The target was a DUF6884 domain-containing protein from Bacillaceae.

Target sequence: MKQLAIIPCGRKKIWDIDSTKGPTEVKDAYISVLHRLCEQYAEMFCNQWVVLSAKHGYLLPHDIVPDNYDLTFGMKKELSVITEEELLVQIEQKGLMNYDQVIALTGKKYQPIIENTFGTDIKIHYPLLGTKGIGEMQQRLKYAIEKNISLH

Starting minibinder sequence: NEIKEGFKELDKLIHRLFRAALRAEGGNPEGPLVKEAYKLRRDFRAKKKTITKKDLKKFGKRYEKLKKKVEALEAANAQ

Co-folded model of the target and the binder:
């Protein structure tokens, strides 16, 4: 069974601790605790992961983030927020439908975007829904990692 | 209900058609069939909360017309 994880960016990025950093691979660019736990979970229990970025869309671990940004999907009026059309293109071009399941390690706010862009031809699991916030999401991820037990 | 299920089924078909158009045009997001498929999808999904049975028939006809164009291109690519 091939599983693709979708993980959140988190607010904190490498440029928050090294403002002179040049273009950086996705796997090194996002440094929040939640994001890092999601990366670790995905590497243990899934075959591949992507970040979902409001500016850059679906990014594979070795894709390049050129510089810092602070865009969120709640800023839909901003012209630089990635469109659903661009996301649909990325999914096809990056082969993201070539998995049996999607494991979205995101909260409720990302659910419409993920469902609108992946469609209904692929099963999408949300192991972190029902949590009260980031703290509980982190606790669930830490437990799964420590016990080597899949949440999905 | 019947309309809700019809919306879901046609939404699935339109999404598949967008992906097929993109593949048939070599992954080019600027391809004319890709643009037509995206516009169809966007127009259709804008009606989600207000969709009628008449709307479903109208969008179904738009879907069938575009599907024929995509299939023709797929056949041409296979030559």
């Amino acid at each position: 069974m091939k599983q693709l994880a979708i993980i959140p960016c988190g607010r904190k990025k490498i440029w928050d601790i090294d403002s002179t950093k040049g273009p950086t691979e996705v796997k090194d660019a996002y440094i929040s605790v939640l994001h890092r736990l999601c990366e670790q979970y995905a590497e243990m229990f899934c075959n591949q992961w992507v970040v979902l970025s409001a500016k850059h869309g679906y990014l594979l671990p070795h894709d390049i983030v050129p510089d810092n940004y602070d865009l969120t999907f709640g800023m839909k009026k901003e012209l630089s927020v990635i469109t659903e059309e661009e996301l649909l293109v990325q999914i096809e071009q990056k082969g993201l439908m070539n998995y049996d399941q999607v494991i979205a390690l995101t909260g409720k706010k990302y659910q419409p975007i993920i469902e609108n862009t992946f469609g209904t031809d692929i099963k999408i699991h949300y192991p972190l829904l029902g949590t009260k916030g980031i703290g509980e999401m982190q606790q669930r991820l830490k437990y799964a990692i420590e016990k080597n037990i899949s949440l999905h | 209900n019947e309309i809700k299920e019809g919306f879901k089924e046609l939404d699935k078909l339109i999404h598949r058609l967008f992906r097929a158009a993109l593949r048939a045009e070599g992954g080019n997001p600027e391809g004319p069939l890709v643009k037509e498929a995206y516009k169809l999808r966007r127009d259709f999904r804008a009606k989600k909360k207000t969709i009628t049975k008449k709307d479903l028939k109208k969008f179904g006809k738009r879907y069938e017309k575009l599907k024929k164009k995509v299939e023709a291109l797929e056949a041409a690519n296979a030559q």

All structures and outcomes described here came from computation, not from measurement.

## Mutant 1: R16K

The binder mutation R16K was predicted to be unfavorable for binding. On helix 1, R16 had rested against target D121 and formed a salt bridge with it. Lysine kept the charge but only grazed D121, and binder H15 lost its hydrogen bond to the backbone of target T117. Arginine's longer reach probably mattered. The starting design remained the template, the best design so far and the basis of the next mutant.

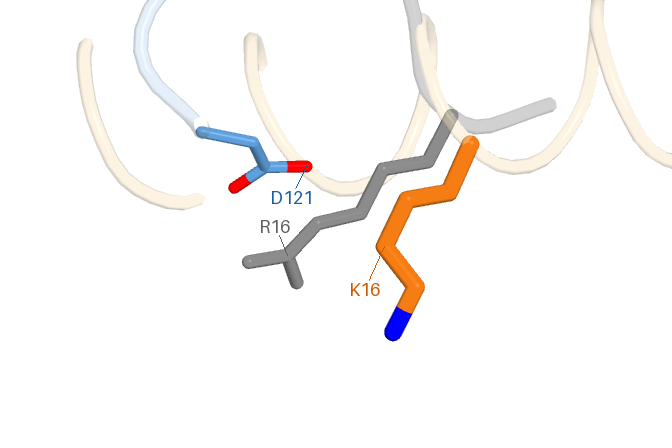
R16K beside target D121, with the old side chain gray, the new one orange and the target's residues blue. Each close-up shows one of several predicted models, with close polar atoms joined by dashes; the description keeps to bonds found in a majority of the models.

## Mutant 2: K12N/G27Y

The binder was modified by K12N/G27Y, and its predicted affinity fell. Position 12, on helix 1, exchanged packing against target D121 for a hydrogen bond to target T120. In the loop, Y27 kept glycine's backbone hydrogen bond to target Q93 and added packing against E92 and Q93, while binder P29 lost touch with target V89. Neither mutation could be blamed alone, and both were dropped.

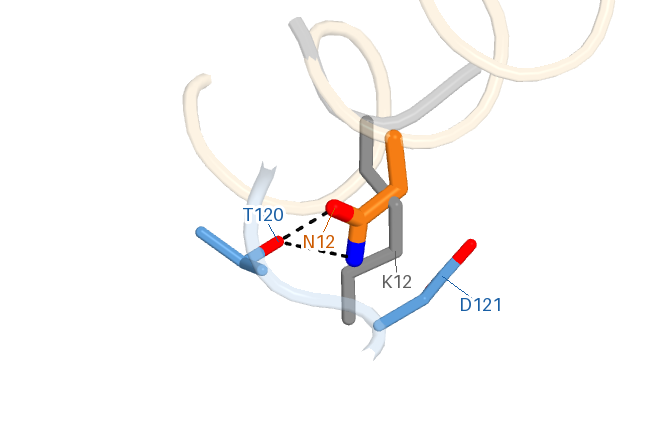
K12N with target T120 and D121.

## Mutant 3: L22F/R41E

For L22F/R41E, the computed consequence was a large loss in binding. No reliable complex emerged. In the template, L22 on helix 1 lay against target V89 and E92, and R41 on helix 2 paired with target E84. Phenylalanine may have been too bulky, or glutamate may have been repelled by E84.

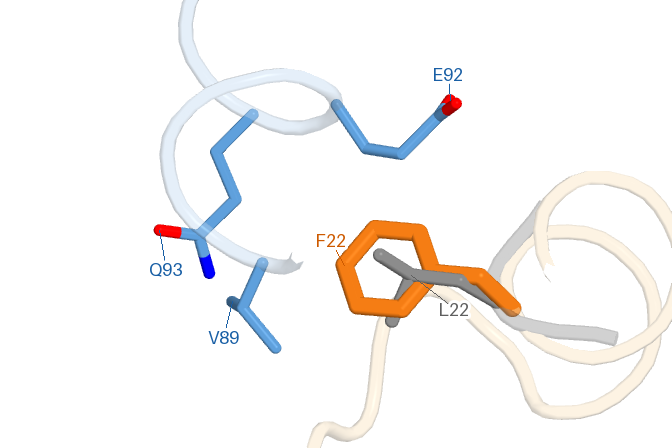
L22F near target V89, E92 and Q93.

## Mutant 4: R23P

With R23P in place, predicted binding fell sharply. R23 had packed against target E92 and formed a salt bridge with it, whereas the mutant could not be placed with confidence. Proline removed the charge and, lacking a backbone amide hydrogen, may also have disturbed helix 1.

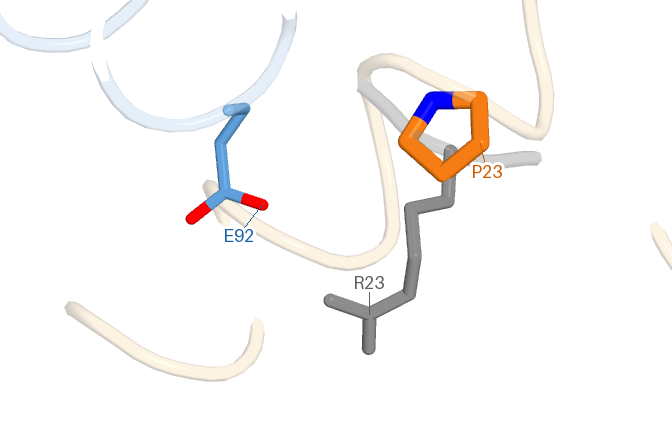
R23P opposite target E92.

## Mutant 5: F18Y

In this binder, F18Y boosted predicted binding. Either ring leaned from helix 1 onto target L88, so the direct contacts did not explain the gain. Nearby, binder H15 moved its hydrogen bond from the backbone of target T117 to that of F118 and settled against G119, suggesting a subtle shift in fit. This mutant became the template.

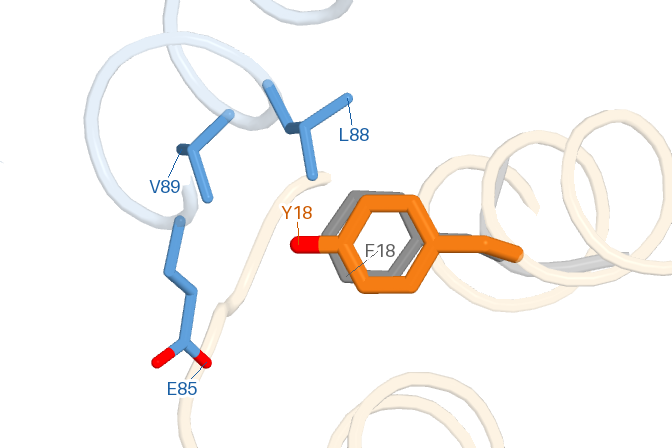
F18Y with target E85, L88 and V89.

## Mutant 6: L22E/P29L

L22E/P29L was computed to be strongly unfavorable and gave no dependable binding arrangement. Both L22 and the loop residue P29 had touched target V89. Glutamate would have put a negative charge beside that nonpolar residue and the acidic target E92, a plausible cause, although the loop mutation could also have contributed.

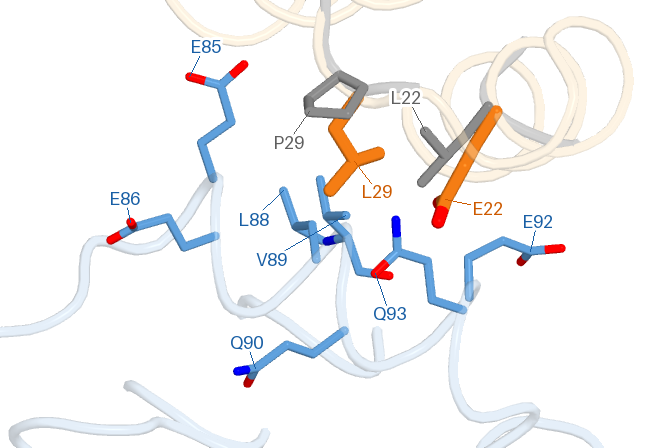
L22E/P29L laid onto the template's pose, near target L88, V89, E92 and Q93.

## Mutant 7: H15R/R19K

Helix 1 received H15R/R19K, and expected affinity dropped steeply. H15 had hydrogen-bonded to the backbone of target F118, while R19 had paired with target E92 and lain against M97. The mutant's placement was too uncertain to show whether the longer residue at 15 or the shorter one at 19 was responsible.

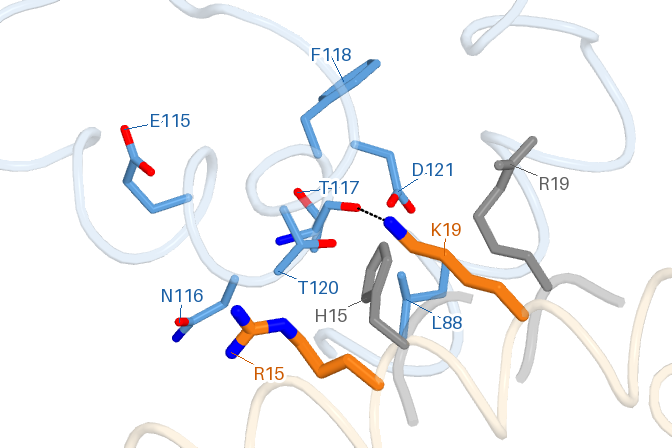
H15R/R19K with target residues including L88, T117 and F118.

## Mutant 8: H15F/Y18F

H15F/Y18F made essentially no difference to predicted complex formation. F15 gave up histidine's hydrogen bond but nestled among target L88, M97, T117, F118 and G119, and F18 stayed on target L88. Broader nonpolar contact may have offset what was lost, though the two effects were not separated. The template kept H15 and Y18.

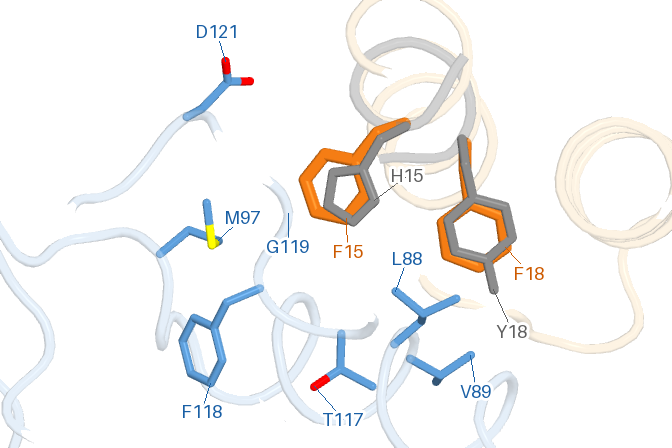
H15F/Y18F among target residues including L88, M97, T117, F118 and G119.

## Mutant 9: K12R/A46E

With K12R/A46E in place, modelled binding stayed about level. K12 only brushed target T120 and D121 in this template, whereas arginine formed a salt bridge with D121. Position 46, on helix 2, made no lasting contact before or after. Binder H15 lost its bond to target F118, perhaps cancelling any benefit. Neither mutation was kept.

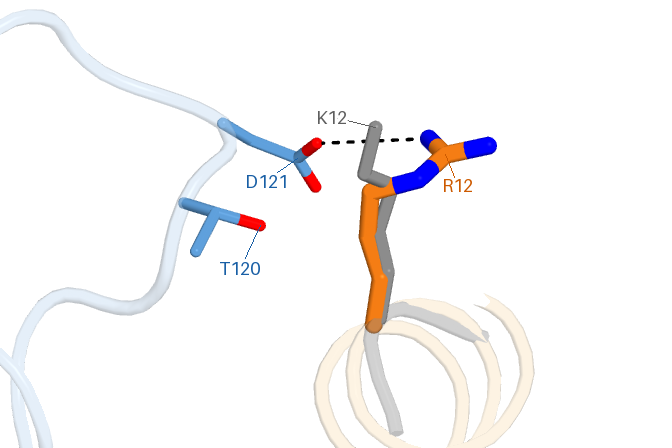
K12R beside target T120 and D121.

## Mutant 10: R23K

R23K greatly reduced predicted binding. Arginine's packing and salt bridge with target E92 dwindled to a glancing contact, and binder H15 lost its bond to target F118. As at position 16, positive charge alone seemed insufficient. Arginine's flat guanidinium group probably met the carboxylate in a way that lysine's amine could not.

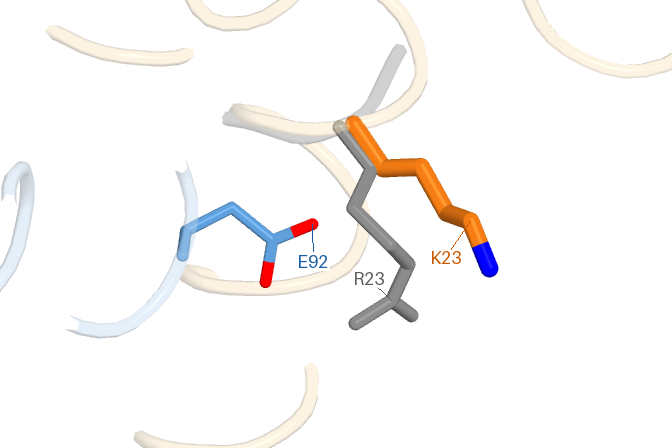
R23K facing target E92.

## Mutant 11: L22K

L22K was predicted to be highly unfavorable. Leucine's packing against target V89 and E92 gave way to a complex too uncertain to interpret. A lysine near a glutamate might look attractive, but this site apparently needed a nonpolar group, since burying a charge means stripping away its water.

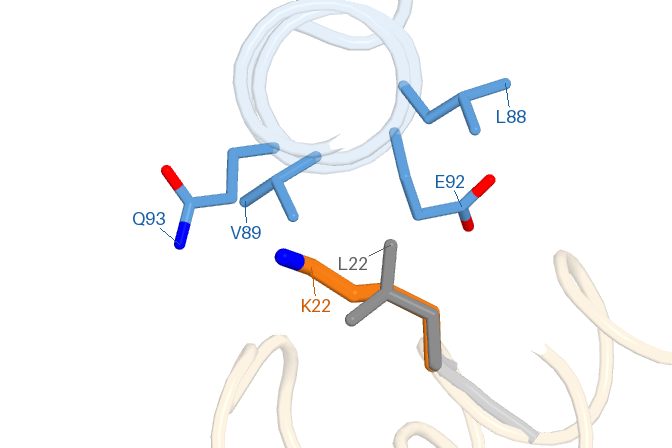
L22K laid onto the template's pose, with target L88, V89, E92 and Q93.

## Mutant 12: R41F

The binder was altered by R41F, and its computed affinity held roughly steady. Phenylalanine kept the contact with target L88 but lost the salt bridge to E84 and the hydrogen bond to the N116 backbone. Elsewhere, binder H15 picked up that backbone, and R19 traded its salt bridge with target E92 for packing. R41's polar contacts therefore looked dispensable, but the template was unchanged.

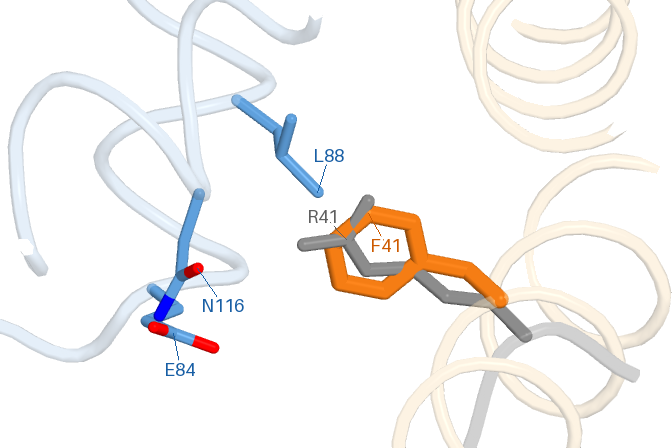
R41F with target E84, L88 and N116.

## Mutant 13: Y18F/Y38F

For Y18F/Y38F, the predicted effect on binding was negligible. F18 still met target L88, F38 on helix 2 still met target E85 and L88, and both now reached V89. Binder R42 also gained a salt bridge with target E85. These additions may have compensated for undoing F18Y. The template retained both tyrosines.

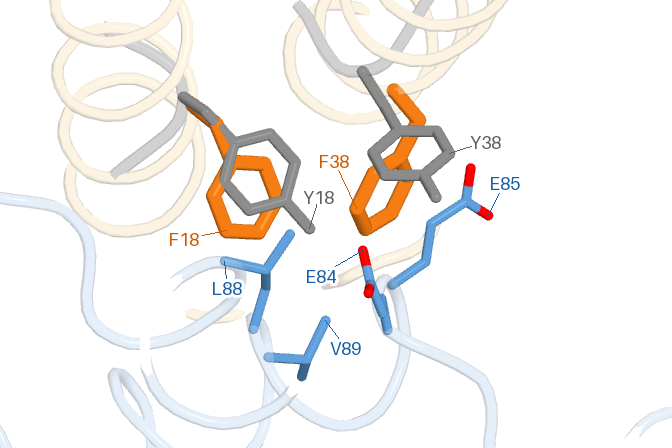
Y18F/Y38F near target E84, E85, L88 and V89.

## Mutant 14: L22R

With L22R in place, expected binding fell drastically, and no trustworthy pose remained. Arginine thus fared like lysine as a substitute for the leucine against target V89 and E92, strengthening the inference that this position tolerated charge poorly.

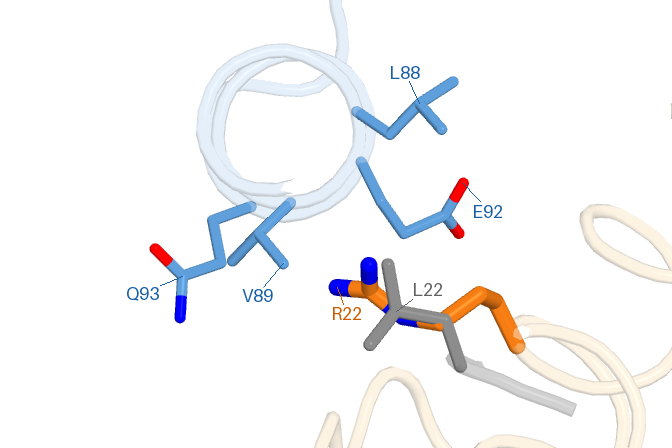
L22R with target L88, V89, E92 and Q93.

## Mutant 15: R23I/Y38I

R23I/Y38I severely weakened modelled binding and left the binder's position unresolved. Isoleucine could neither replace R23's salt bridge with target E92 nor, presumably, cover target E85 and L88 as the Y38 ring had. Given the earlier results at position 23, that mutation might have sufficed, so little could be concluded about Y38I.

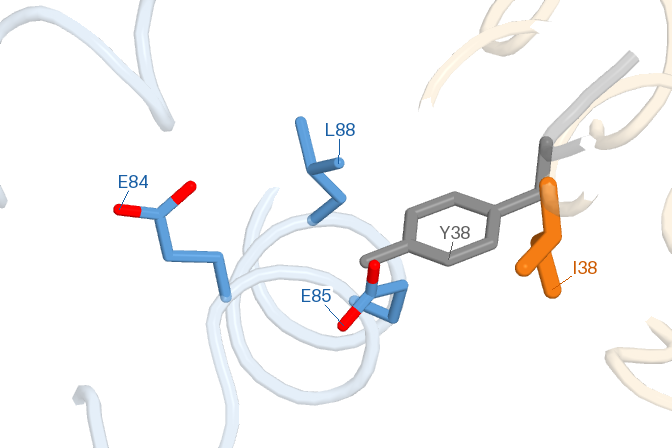
Y38I beside target E84, E85 and L88.

## Mutant 16: R19W/R45Q

R19W/R45Q was predicted to be favorable. Tryptophan surrendered the salt bridge with target E92 but spread across L88, I91, E92 and M97 and hydrogen-bonded to the L88 backbone. A large ring bearing an NH donor plausibly suited this mostly nonpolar patch. On helix 2, R45 had hydrogen-bonded to target N116, and Q45 now bonded to its backbone and packed against it.

Binder K8 and D11 also engaged target T120, while the hydrogen bonds from binder H15 to target F118 and from binder G27 to target Q93 disappeared. Neither mutation was tested alone, so the credit belonged to the pair, and both entered the template.

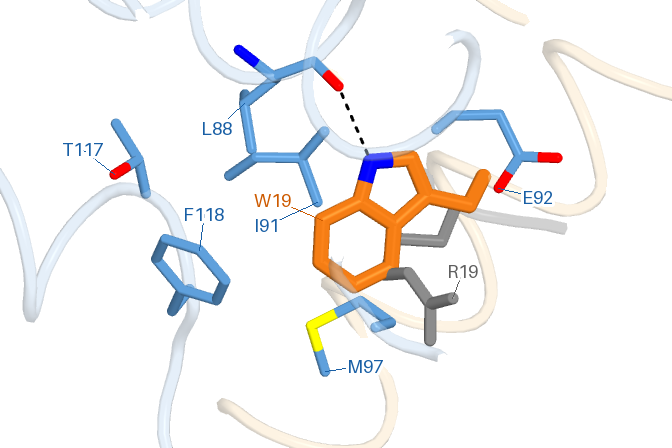
R19W among target L88, I91, E92, M97, T117 and F118.

## Mutant 17: Y18F

The new template was modified by Y18F alone, and its predicted affinity fell steeply. Phenylalanine still touched target L88 and even added V89, but binder D11 lost its packing against target T120, and binder K12 lost its backbone hydrogen bond to that residue. The ring's own contacts did not explain the loss. The same reversal had been tolerated in mutants 8 and 13, so its cost seemed to depend on the surrounding sequence. Y18 stayed.

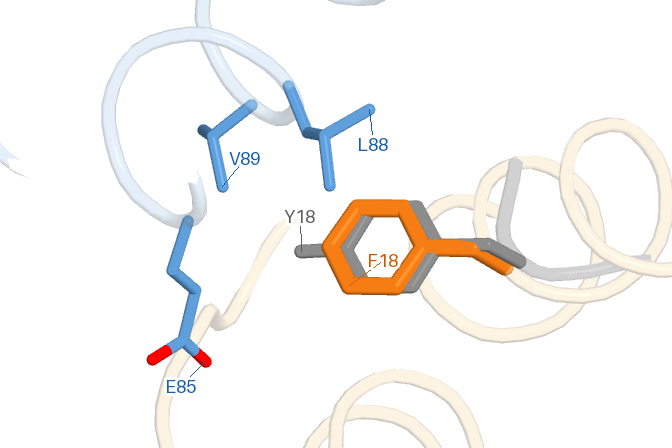
Y18F near target E85, L88 and V89.

## Mutant 18: R41L

For R41L, the computed consequence was a gain in binding. Leucine kept the packing against target L88 while giving up the bonds to E84 and N116, and binder H15 gained a hydrogen bond to the backbone of target T117. A compact nonpolar side chain may have suited L88 better than arginine did. Phenylalanine had been neutral here, but on an earlier template, so size was not necessarily the difference. R41L was kept.

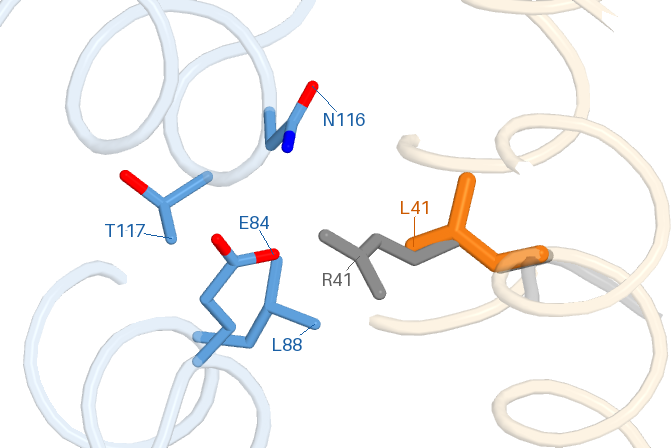
R41L with target E84, L88, N116 and T117.

## The final design

The best design overall carried F18Y/R19W/R41L/R45Q. It was predicted to bind far better than the starting design, and its interface was modelled with confidence.

Final sequence: NEIKEGFKELDKLIHRLYWAALRAEGGNPEGPLVKEAYKLLRDFQAKKKTITKKDLKKFGKRYEKLKKKVEALEAANAQ

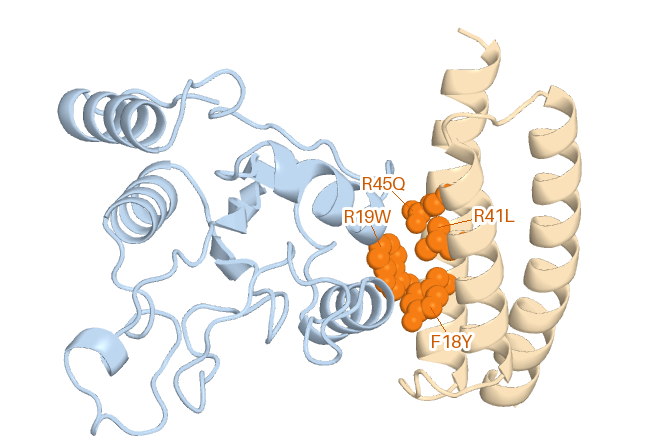
The whole final complex, with the target pale blue, the binder pale orange and the side chains of F18Y/R19W/R41L/R45Q as orange spheres.

## What the target wanted

The predictions favored a binder that covered the nonpolar surface around target L88, V89, I91 and M97. That meant tyrosine at binder position 18, leucines at 22 and 41, and tryptophan at 19, introduced together with glutamine at 45. An aromatic ring at 38 completed the patch.

Around this core, the predictions favored arginines at binder positions 16 and 23, paired with target D121 and E92 respectively. In the final model, binder H15 and Q45 hydrogen-bonded to the target backbone around N116 and T117, binder K8, D11 and K12 held target T120, and binder K35 paired with target E85.

The clearest changes to avoid were a charge at binder position 22, lysine at 16 or 23, proline at 23, and removal of the Y18 hydroxyl on its own. Salt bridges had to be judged individually: those from positions 16 and 23 appeared worth protecting, whereas the design with the best predicted binding had exchanged those from 19 and 41 for hydrophobic side chains.